Scientist: The target is a reverse transcriptase Ty1/copia-type domain-containing protein from Ustilaginaceae.

Target sequence: MTRRRKSSVPLQDIPVPEMAASMAERKEYPQIVGKLLWLSNGTHPDISQAVGVLARYMTQPSREHYNAAQKVLQYLDHTRDIHLQYGSDKQQNFLMAHSDANWASDATAQRKSSSGSAVFVCGNLVAWKSALQRCTALSAVEAEFVAATEAAREILFFKHLFKTVGIDVSIPTIFSDNTGTIQVSKDPTQHWKLKHIDTKYHFIRDNVQDGKVKSKYINTADNLADLFTKPVGKTTLQRARQGLGLKTQHDAVDRQSPALPLREAVEGNETKQGSRPEQGSRPG

Starting minibinder: DDLEIALRLFARAIRTPDDESISEFMTYSAAVMRKQHGDDYEKMKESMLEFFKMLAERYKKAQ

Modelled complex:
């Protein structure tokens, strides 16, 4: 294997298995991907889609999957100065999420759609997910609706957490870049577009109709969930990282909790202590 | 000590329920739970709910 090269993105293309991995590579691969899963769930939303793809082949990786895992490590080494930081941006939508889907685009996953979501509290990322949909969506609208329903369950969980501790927050908002999905969420006469997913259809529709969740449009270029559904290019990744709060020390407004070793403790691979914010204050 | 920090942030969020205080509390709590449960997202959610219930109970007793 050639020495690792710098990588500006965690995954350029979804690996297609062509060559068998060696015995050594098959033994090492679960150890690498296990560490990457920990990082992607804890502090590295930017690798979550790539690691999700790699995790599908945990027990039987190809040589291409092993090489892709090594490239994620190169990306992490190249982006060592980037960490999840929190801004002081005021938000009209205190509790909000972005949702996105990539309809039937992955031949290595039997044309299943993928879902992406990101949940924000006052503009600060608190949860994210990249996953294959279990059902087979028959249209882009259906795929987007499944993703929005999953995001709605997540955001209502956070609202419930706040309520549990006596903090009342405004009605949360789910943003989607598919106007058909938004229309179906608001209008019960559109349910025919969702015949295959009746249970999920009822959940988000009922919550929108009951005023427990809002569904709103966001431009595709501004949809921060896009990187969770497919490999993205360098420019798109850089913009998404900034929106998610993945910044260098020089670019960040420091809002992270004081003196907490959250990022360094989770990376798990010869990480150095990065900047950690002392306080979580914001202008306002 | 994670518990102690979370209790301090919680008390601030209840006493001064502005966007900054509430966001700091939630952001810290989410980050701690993600660090403790990086291998199981659903377990993380269950643990977070139990953690929030415990914080609320301890805060009431301190009143």
């Amino acid at each position: 294997m050639t020495r690792r090269r710098k990588s500006s993105v965690p995954l350029q293309d979804i690996p297609v298995p062509e060559m068998a991995a060696s015995m050594a590579e098959r033994k090492e691969y679960p150890q690498i991907v296990g560490k990457l899963l920990w990082l992607s769930n804890g502090t590295h939303p930017d690798i979550s889609q790539a690691v999700g793809v790699l995790a599908r082949y945990m027990t039987q990786p190809s040589r291409e999957h092993y090489n892709a895992a090594q490239k994620v490590l190169q990306y992490l080494d190249h982006t060592r100065d980037i960490h999840l930081q929190y801004g002081s941006d005021k938000q009209q939508n205190f509790l909000m999420a972005h949702s996105d889907a990539n309809w039937a685009s992955d031949a290595t996953a039997q044309r299943k759609s993928s879902s992406g979501s990101a949940v924000f509290v006052c503009g600060n990322l608190v949860a994210w997910k990249s996953a294959l949909q279990r059902c087979t969506a028959l249209s882009a609208v259906e795929a987007e609706f499944v993703a929005a329903t999953e995001a709605a369950r997540e955001i209502l969980f956070f609202k419930h957490l706040f309520k549990t501790v006596g903090i009342d927050v405004s009605i949360p908002t789910i943003f989607s870049d598919n106007t058909g999905t938004i229309q179906v969420s608001k209008d019960p006469t559109q349910h025919w577009k969702l015949k295959h997913i009746d249970t999920k259809y009822h959940f988000i529709r009922d919550n929108v109709q009951d005023g427990k969740v809002k569904s709103k449009y966001i431009n595709t270029a501004d949809n921060l969930a896009d990187l969770f559904t497919k490999p993205v290019g360098k420019t798109t990744l850089q913009r998404a990282r900034q929106g998610l709060g993945l910044k260098t020390q020089h670019d960040a407004v420091d809002r992270q909790s004081p003196a907490l070793p959250l990022r360094e403790a989770v990376e798990g691979n010869e990480t150095k202590q990065g900047s950690r914010p002392e306080q979580g204050s914001r202008p306002g | 000590d994670d518990l102690e920090i979370a209790l301090r942030l919680f008390a601030r969020a209840i006493r001064t329920p502005d966007d900054e205080s509430i966001s700091e509390f939630m952001t810290y709590s989410a980050a701690v739970m993600r660090k403790q449960h990086g291998d199981d997202y659903e377990k993380m959610k269950e643990s977070m709910l139990e953690f929030f219930k415990m914080l609320a109970e301890r805060y009431k007793k301190a009143q």

Colleague: All structures and binding changes here are computed from modelled interfaces, not measured.

Scientist: Would you expect K45->N to help this binder engage the target?

Colleague: No, it should hinder engagement severely. K45, in the binder's third helix, forms a salt bridge with target E154 and lies against target F157. With asparagine, the complex cannot be modelled reliably. A short, neutral side chain probably lacks the reach and charge for that job, so we keep the starting design.

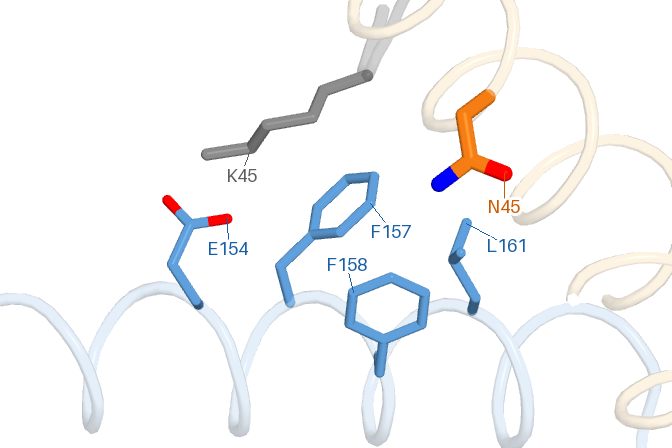
K45->N overlaid on the earlier pose near target E154 and F157, with the old side chain gray, the new one orange and target residues blue. Each close-up shows one of several predicted models, with close polar atoms joined by dashes; the text goes by what most predictions agree on, which may be fewer bonds.

Scientist: I'm thinking about K35->R for the binder. Is it worth it?

Colleague: Probably, yes. A gain in binding is predicted. The second-helix lysine rests against target L262, whereas arginine only grazes target W38 and E264. Its broad, positive tip could suit aromatic and acidic neighbors, but such faint contacts don't really explain the gain. This becomes the working design.

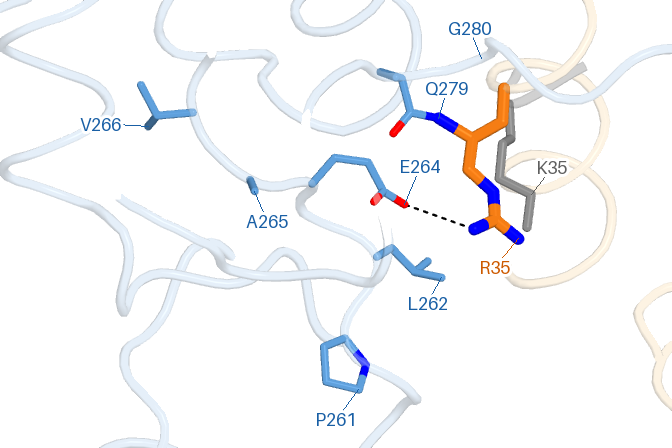
K35->R near target L262, E264 and A265.

Scientist: If we introduced D2->E, should we expect the binder to improve?

Colleague: No, expect no meaningful change. Neither acid makes lasting target contact from the start of the first helix. Binder R34 loses its contact with target N41, apparently at little cost. We keep D2.

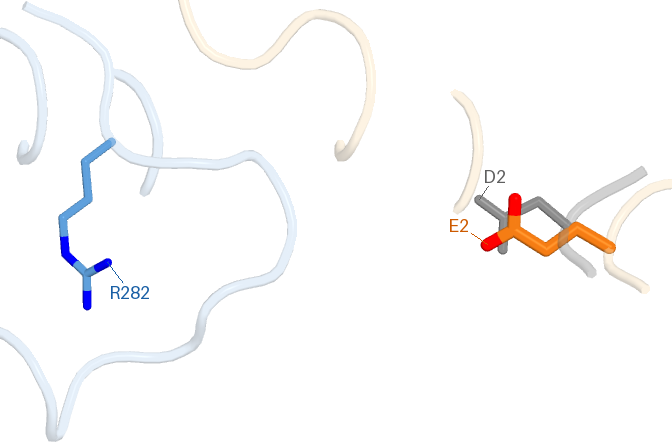
D2->E with target R282.

Scientist: How's binding affected by Y41->W?

Colleague: Very negatively, by prediction. Y41, in the binder's third helix, leans against target E154 and hydrogen bonds to it. Tryptophan leaves no dependable binding arrangement. It is bulkier and has no hydroxyl, so it may spoil both the fit and the bond. Tyrosine stays.

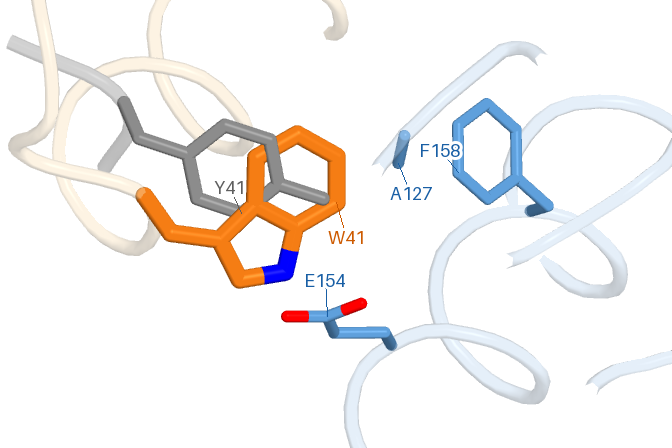
Y41->W near target A127, E154 and F158.

Scientist: Would the binder bind better or worse after A30->E?

Colleague: Far worse, the prediction says. A30 sets its methyl group from the second helix against V126, on a target strand. With glutamate, the binder has no trustworthy placement. A longer, charged side chain is probably hard to accommodate against that nonpolar surface, so we retain alanine.

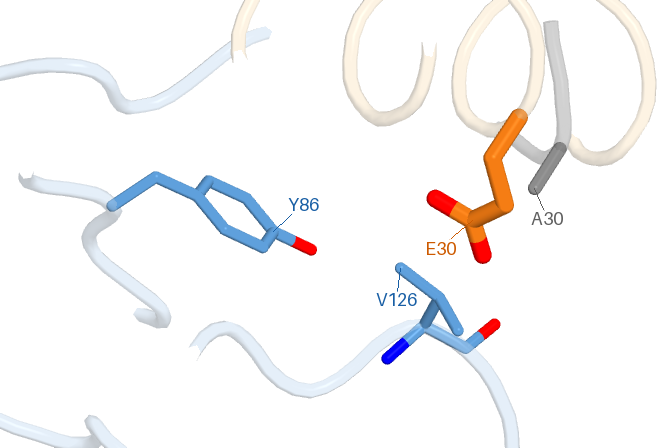
A30->E near target Y86 and V126.

Scientist: Would you expect F52->V to help the binder engage the target?

Colleague: No, it should weaken engagement greatly. The ring of F52, in the third helix, covers L161 and V165 on a target helix. The valine variant yields no convincing complex. Although still hydrophobic, valine is probably too short to cover that patch, and it favors helices less. F52 remains.

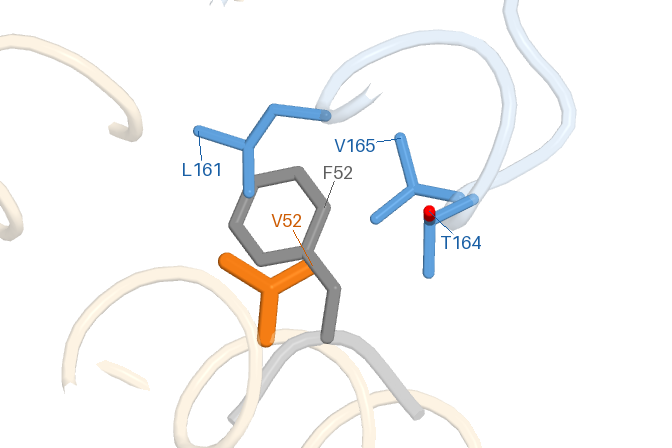
F52->V near target L161, T164 and V165.

Scientist: What about R35->H? Is that worth making?

Colleague: Probably not; binding is predicted to fall. Histidine trades arginine's light contacts with target W38 and E264 for contact with target A265, including a backbone hydrogen bond. Meanwhile, binder D19, S23 and R34 lose their contacts with target F94, V121 and N41, respectively. Those losses may outweigh the new bond. The working design keeps arginine.

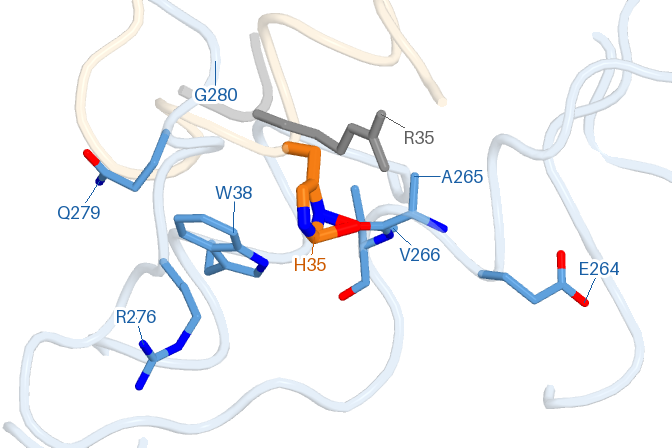
R35->H near target W38, E264 and A265.

Scientist: If we introduced L49->D, should we expect an improvement?

Colleague: Yes, an improvement is expected. In the working design, this third-helix leucine touches target L161 and T164. Aspartate instead hydrogen bonds to target H160, a suitable polar partner. The binder also shifts, bringing its F25 against target I167 and its M48 against target F157 and F158. The gain could come from the bond, the new hydrophobic contacts or both. We carry D49 forward alongside R35.

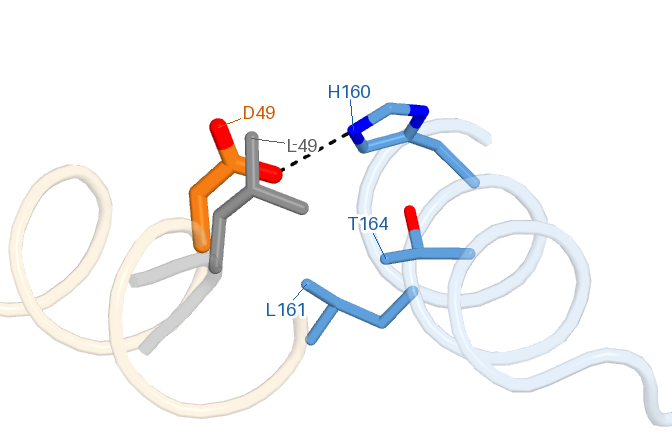
L49->D near target H160, L161 and T164.

Scientist: How's binding affected by K45->E?

Colleague: It is predicted to drop sharply. Binder K45 still pairs with target E154 and lies along F157, and with glutamate the modelled complex becomes unreliable. The substitution puts a negative charge where the salt bridge needs a positive one. Repulsion may contribute, but neutral asparagine also fares badly, so losing lysine could be enough. We keep K45.

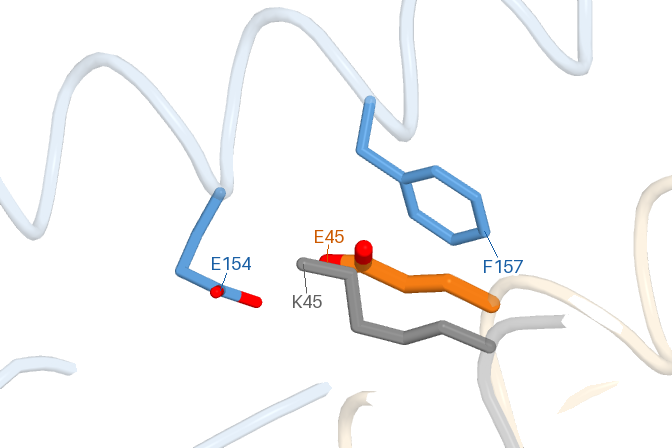
K45->E overlaid on the earlier pose, with target E154 and F157.

Scientist: Would binding be better or worse after E20->A?

Colleague: Much worse, according to the model, which finds no credible placement for the alanine variant. E20, early in the binder's second helix, only brushes S88 in a target loop. That contact doesn't account for so large an effect. Glutamate stays.

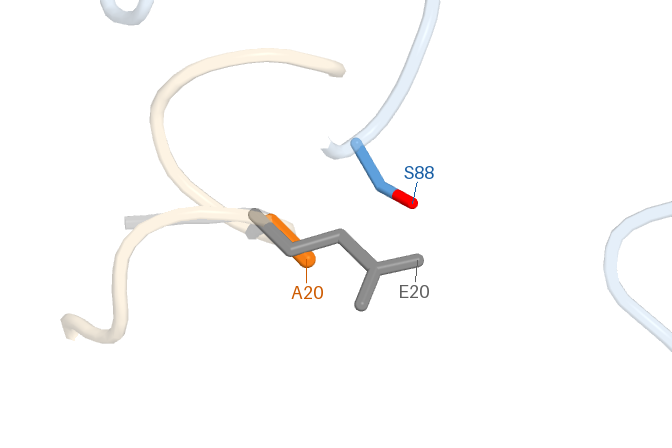
E20->A overlaid on the earlier pose, with target S88.

Scientist: Would you expect R34->Y to help engagement?

Colleague: No, it should be a major hindrance. From the second helix, R34 hydrogen bonds to the backbone of target G42 and V126 and nestles against G42 and W128. With tyrosine, the binder's position is unresolved. Arginine's flexible chain and branched, hydrogen-donating tip suit backbone carbonyls, and a rigid ring with a hydroxyl probably cannot reproduce that arrangement. We retain R34.

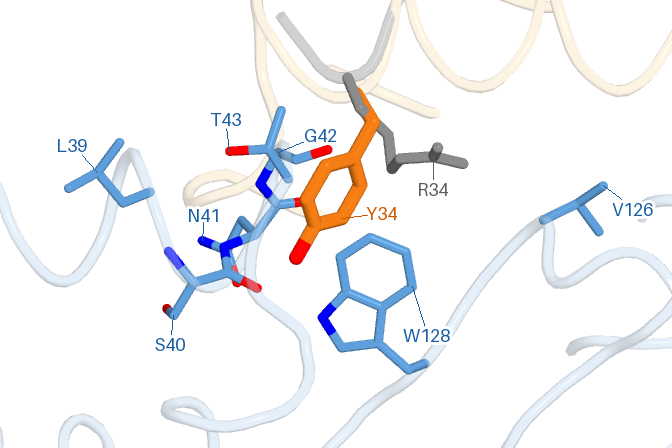
R34->Y overlaid on the earlier pose, near target G42, V126 and W128.

Scientist: I'm considering K45->M. Is it worth it?

Colleague: Probably not; a steep fall in binding is predicted, again without a reliable complex. Methionine could in principle mimic lysine's nonpolar contact with target F157, but it cannot form the salt bridge with target E154. Together with asparagine and glutamate, this suggests the positive charge matters and length alone is insufficient. Lysine stays.

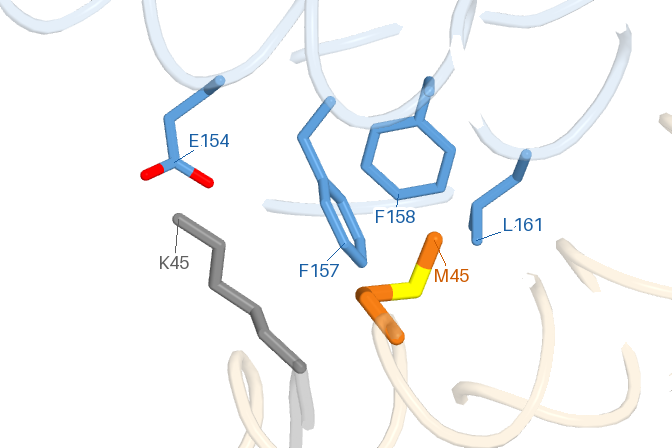
K45->M overlaid on the earlier pose, near target E154, F157 and L161.

Scientist: If we introduced F25->G, should the binder improve?

Colleague: No, expect a large decline. F25, in the second helix, now lies against target V165 and I167, and the glycine variant has no well-defined bound position. Glycine removes the ring covering that hydrophobic patch and may also loosen the helix. We keep phenylalanine.

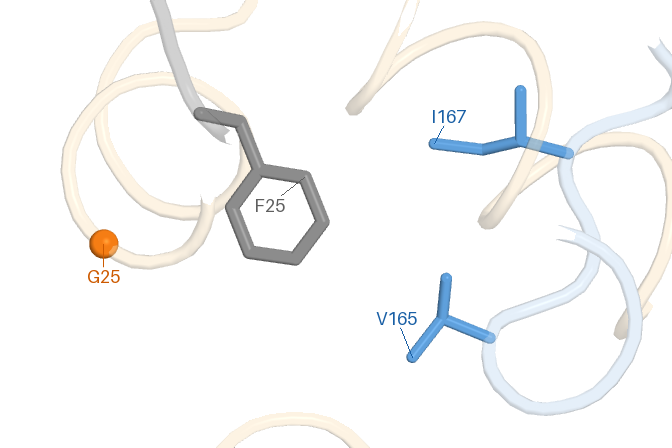
F25->G overlaid on the earlier pose, with target V165 and I167.

Scientist: How's binding affected by D19->I?

Colleague: The predicted effect is strongly negative. D19 begins the binder's second helix and touches target F94 and C122. Isoleucine might seem suited to those neighbors, yet it gives no dependable complex. Aspartate often stabilizes the start of a helix, which could matter here, but the contacts alone don't explain the result. D19 remains.

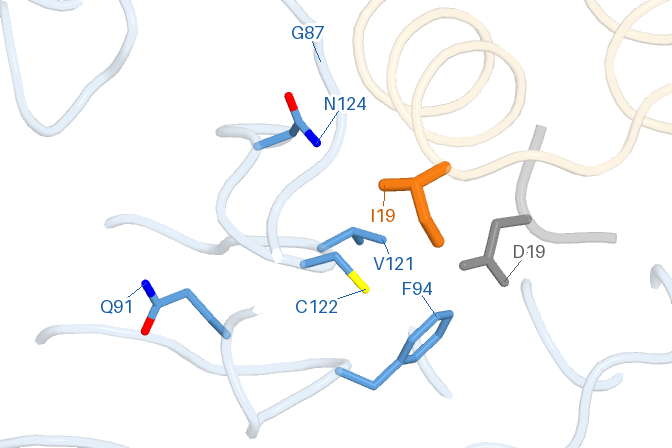
D19->I near target F94, V121 and C122.

Scientist: Would the binder bind better or worse after D18->S?

Colleague: Better, by prediction. Position 18 is in the loop before the binder's second helix, and neither aspartate nor serine makes sustained target contact. The binder shifts, though: its F10 gains contact with target I167 and its M26 with target L161, while its S23 loses hydrogen bonds to target N124 and the V121 backbone. The benefit seems indirect, perhaps from better hydrophobic seating. S18 joins the working design.

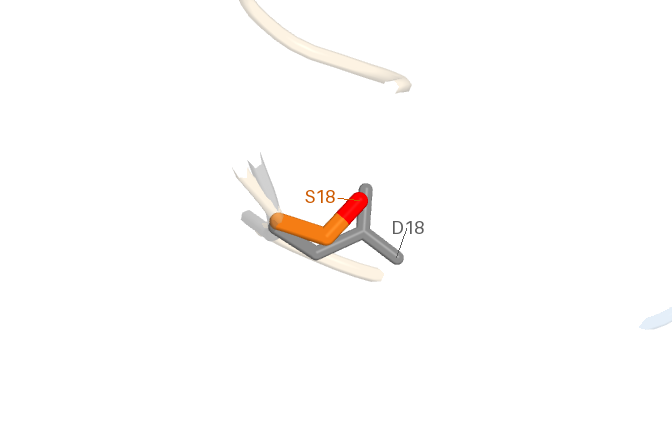
D18->S, with the old binder overlaid on the new pose and no target residue close enough to show.

Scientist: Which design comes out best overall?

Colleague: The one carrying D18->S/K35->R/L49->D. It is predicted to bind far better than the starting design, and its interface is modelled with confidence.

Final sequence: DDLEIALRLFARAIRTPSDESISEFMTYSAAVMRRQHGDDYEKMKESMDEFFKMLAERYKKAQ

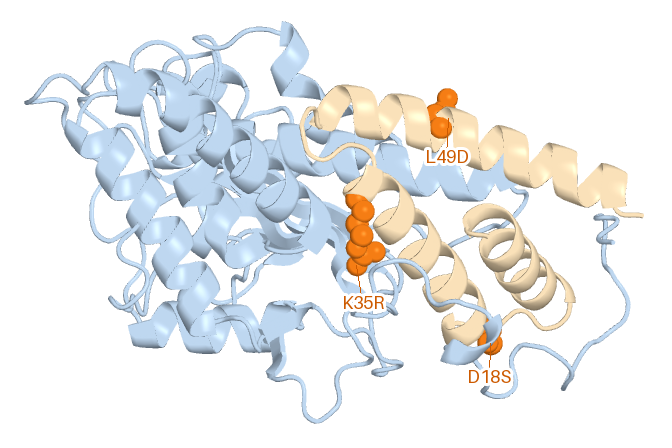
The whole final complex, with the target pale blue, the binder pale orange and side chains that differ from the start as orange spheres.

Scientist: So what does this target want from a binder?

Colleague: The predictions favor broad hydrophobic coverage of target F157, F158, L161, F162, V165 and I167. Large rings at binder positions 25 and 52 appear important. Binder F10, I14, I22, M26 and M48 also cover this surface, though their roles are inferred from contacts alone. Binder position 30 appears to need something small and nonpolar against target V126.

Around that surface, the predictions favor specific polar partners: binder K45 for the salt bridge with target E154, Y41 for a hydrogen bond to the same acid, and R34 for the backbone of target G42 and V126. Aspartate is preferred over leucine at binder position 49, facing target H160. Arginine at 35 and serine at 18 are favored too, for less clear reasons.

They argue against removing the positive charge at binder position 45, shrinking the rings at 25 or 52, putting glutamate at 30, or swapping in tyrosine at 34 or tryptophan at 41. They also favor keeping binder D19 and E20, whose modest contacts understate how much predicted binding suffers when they are replaced.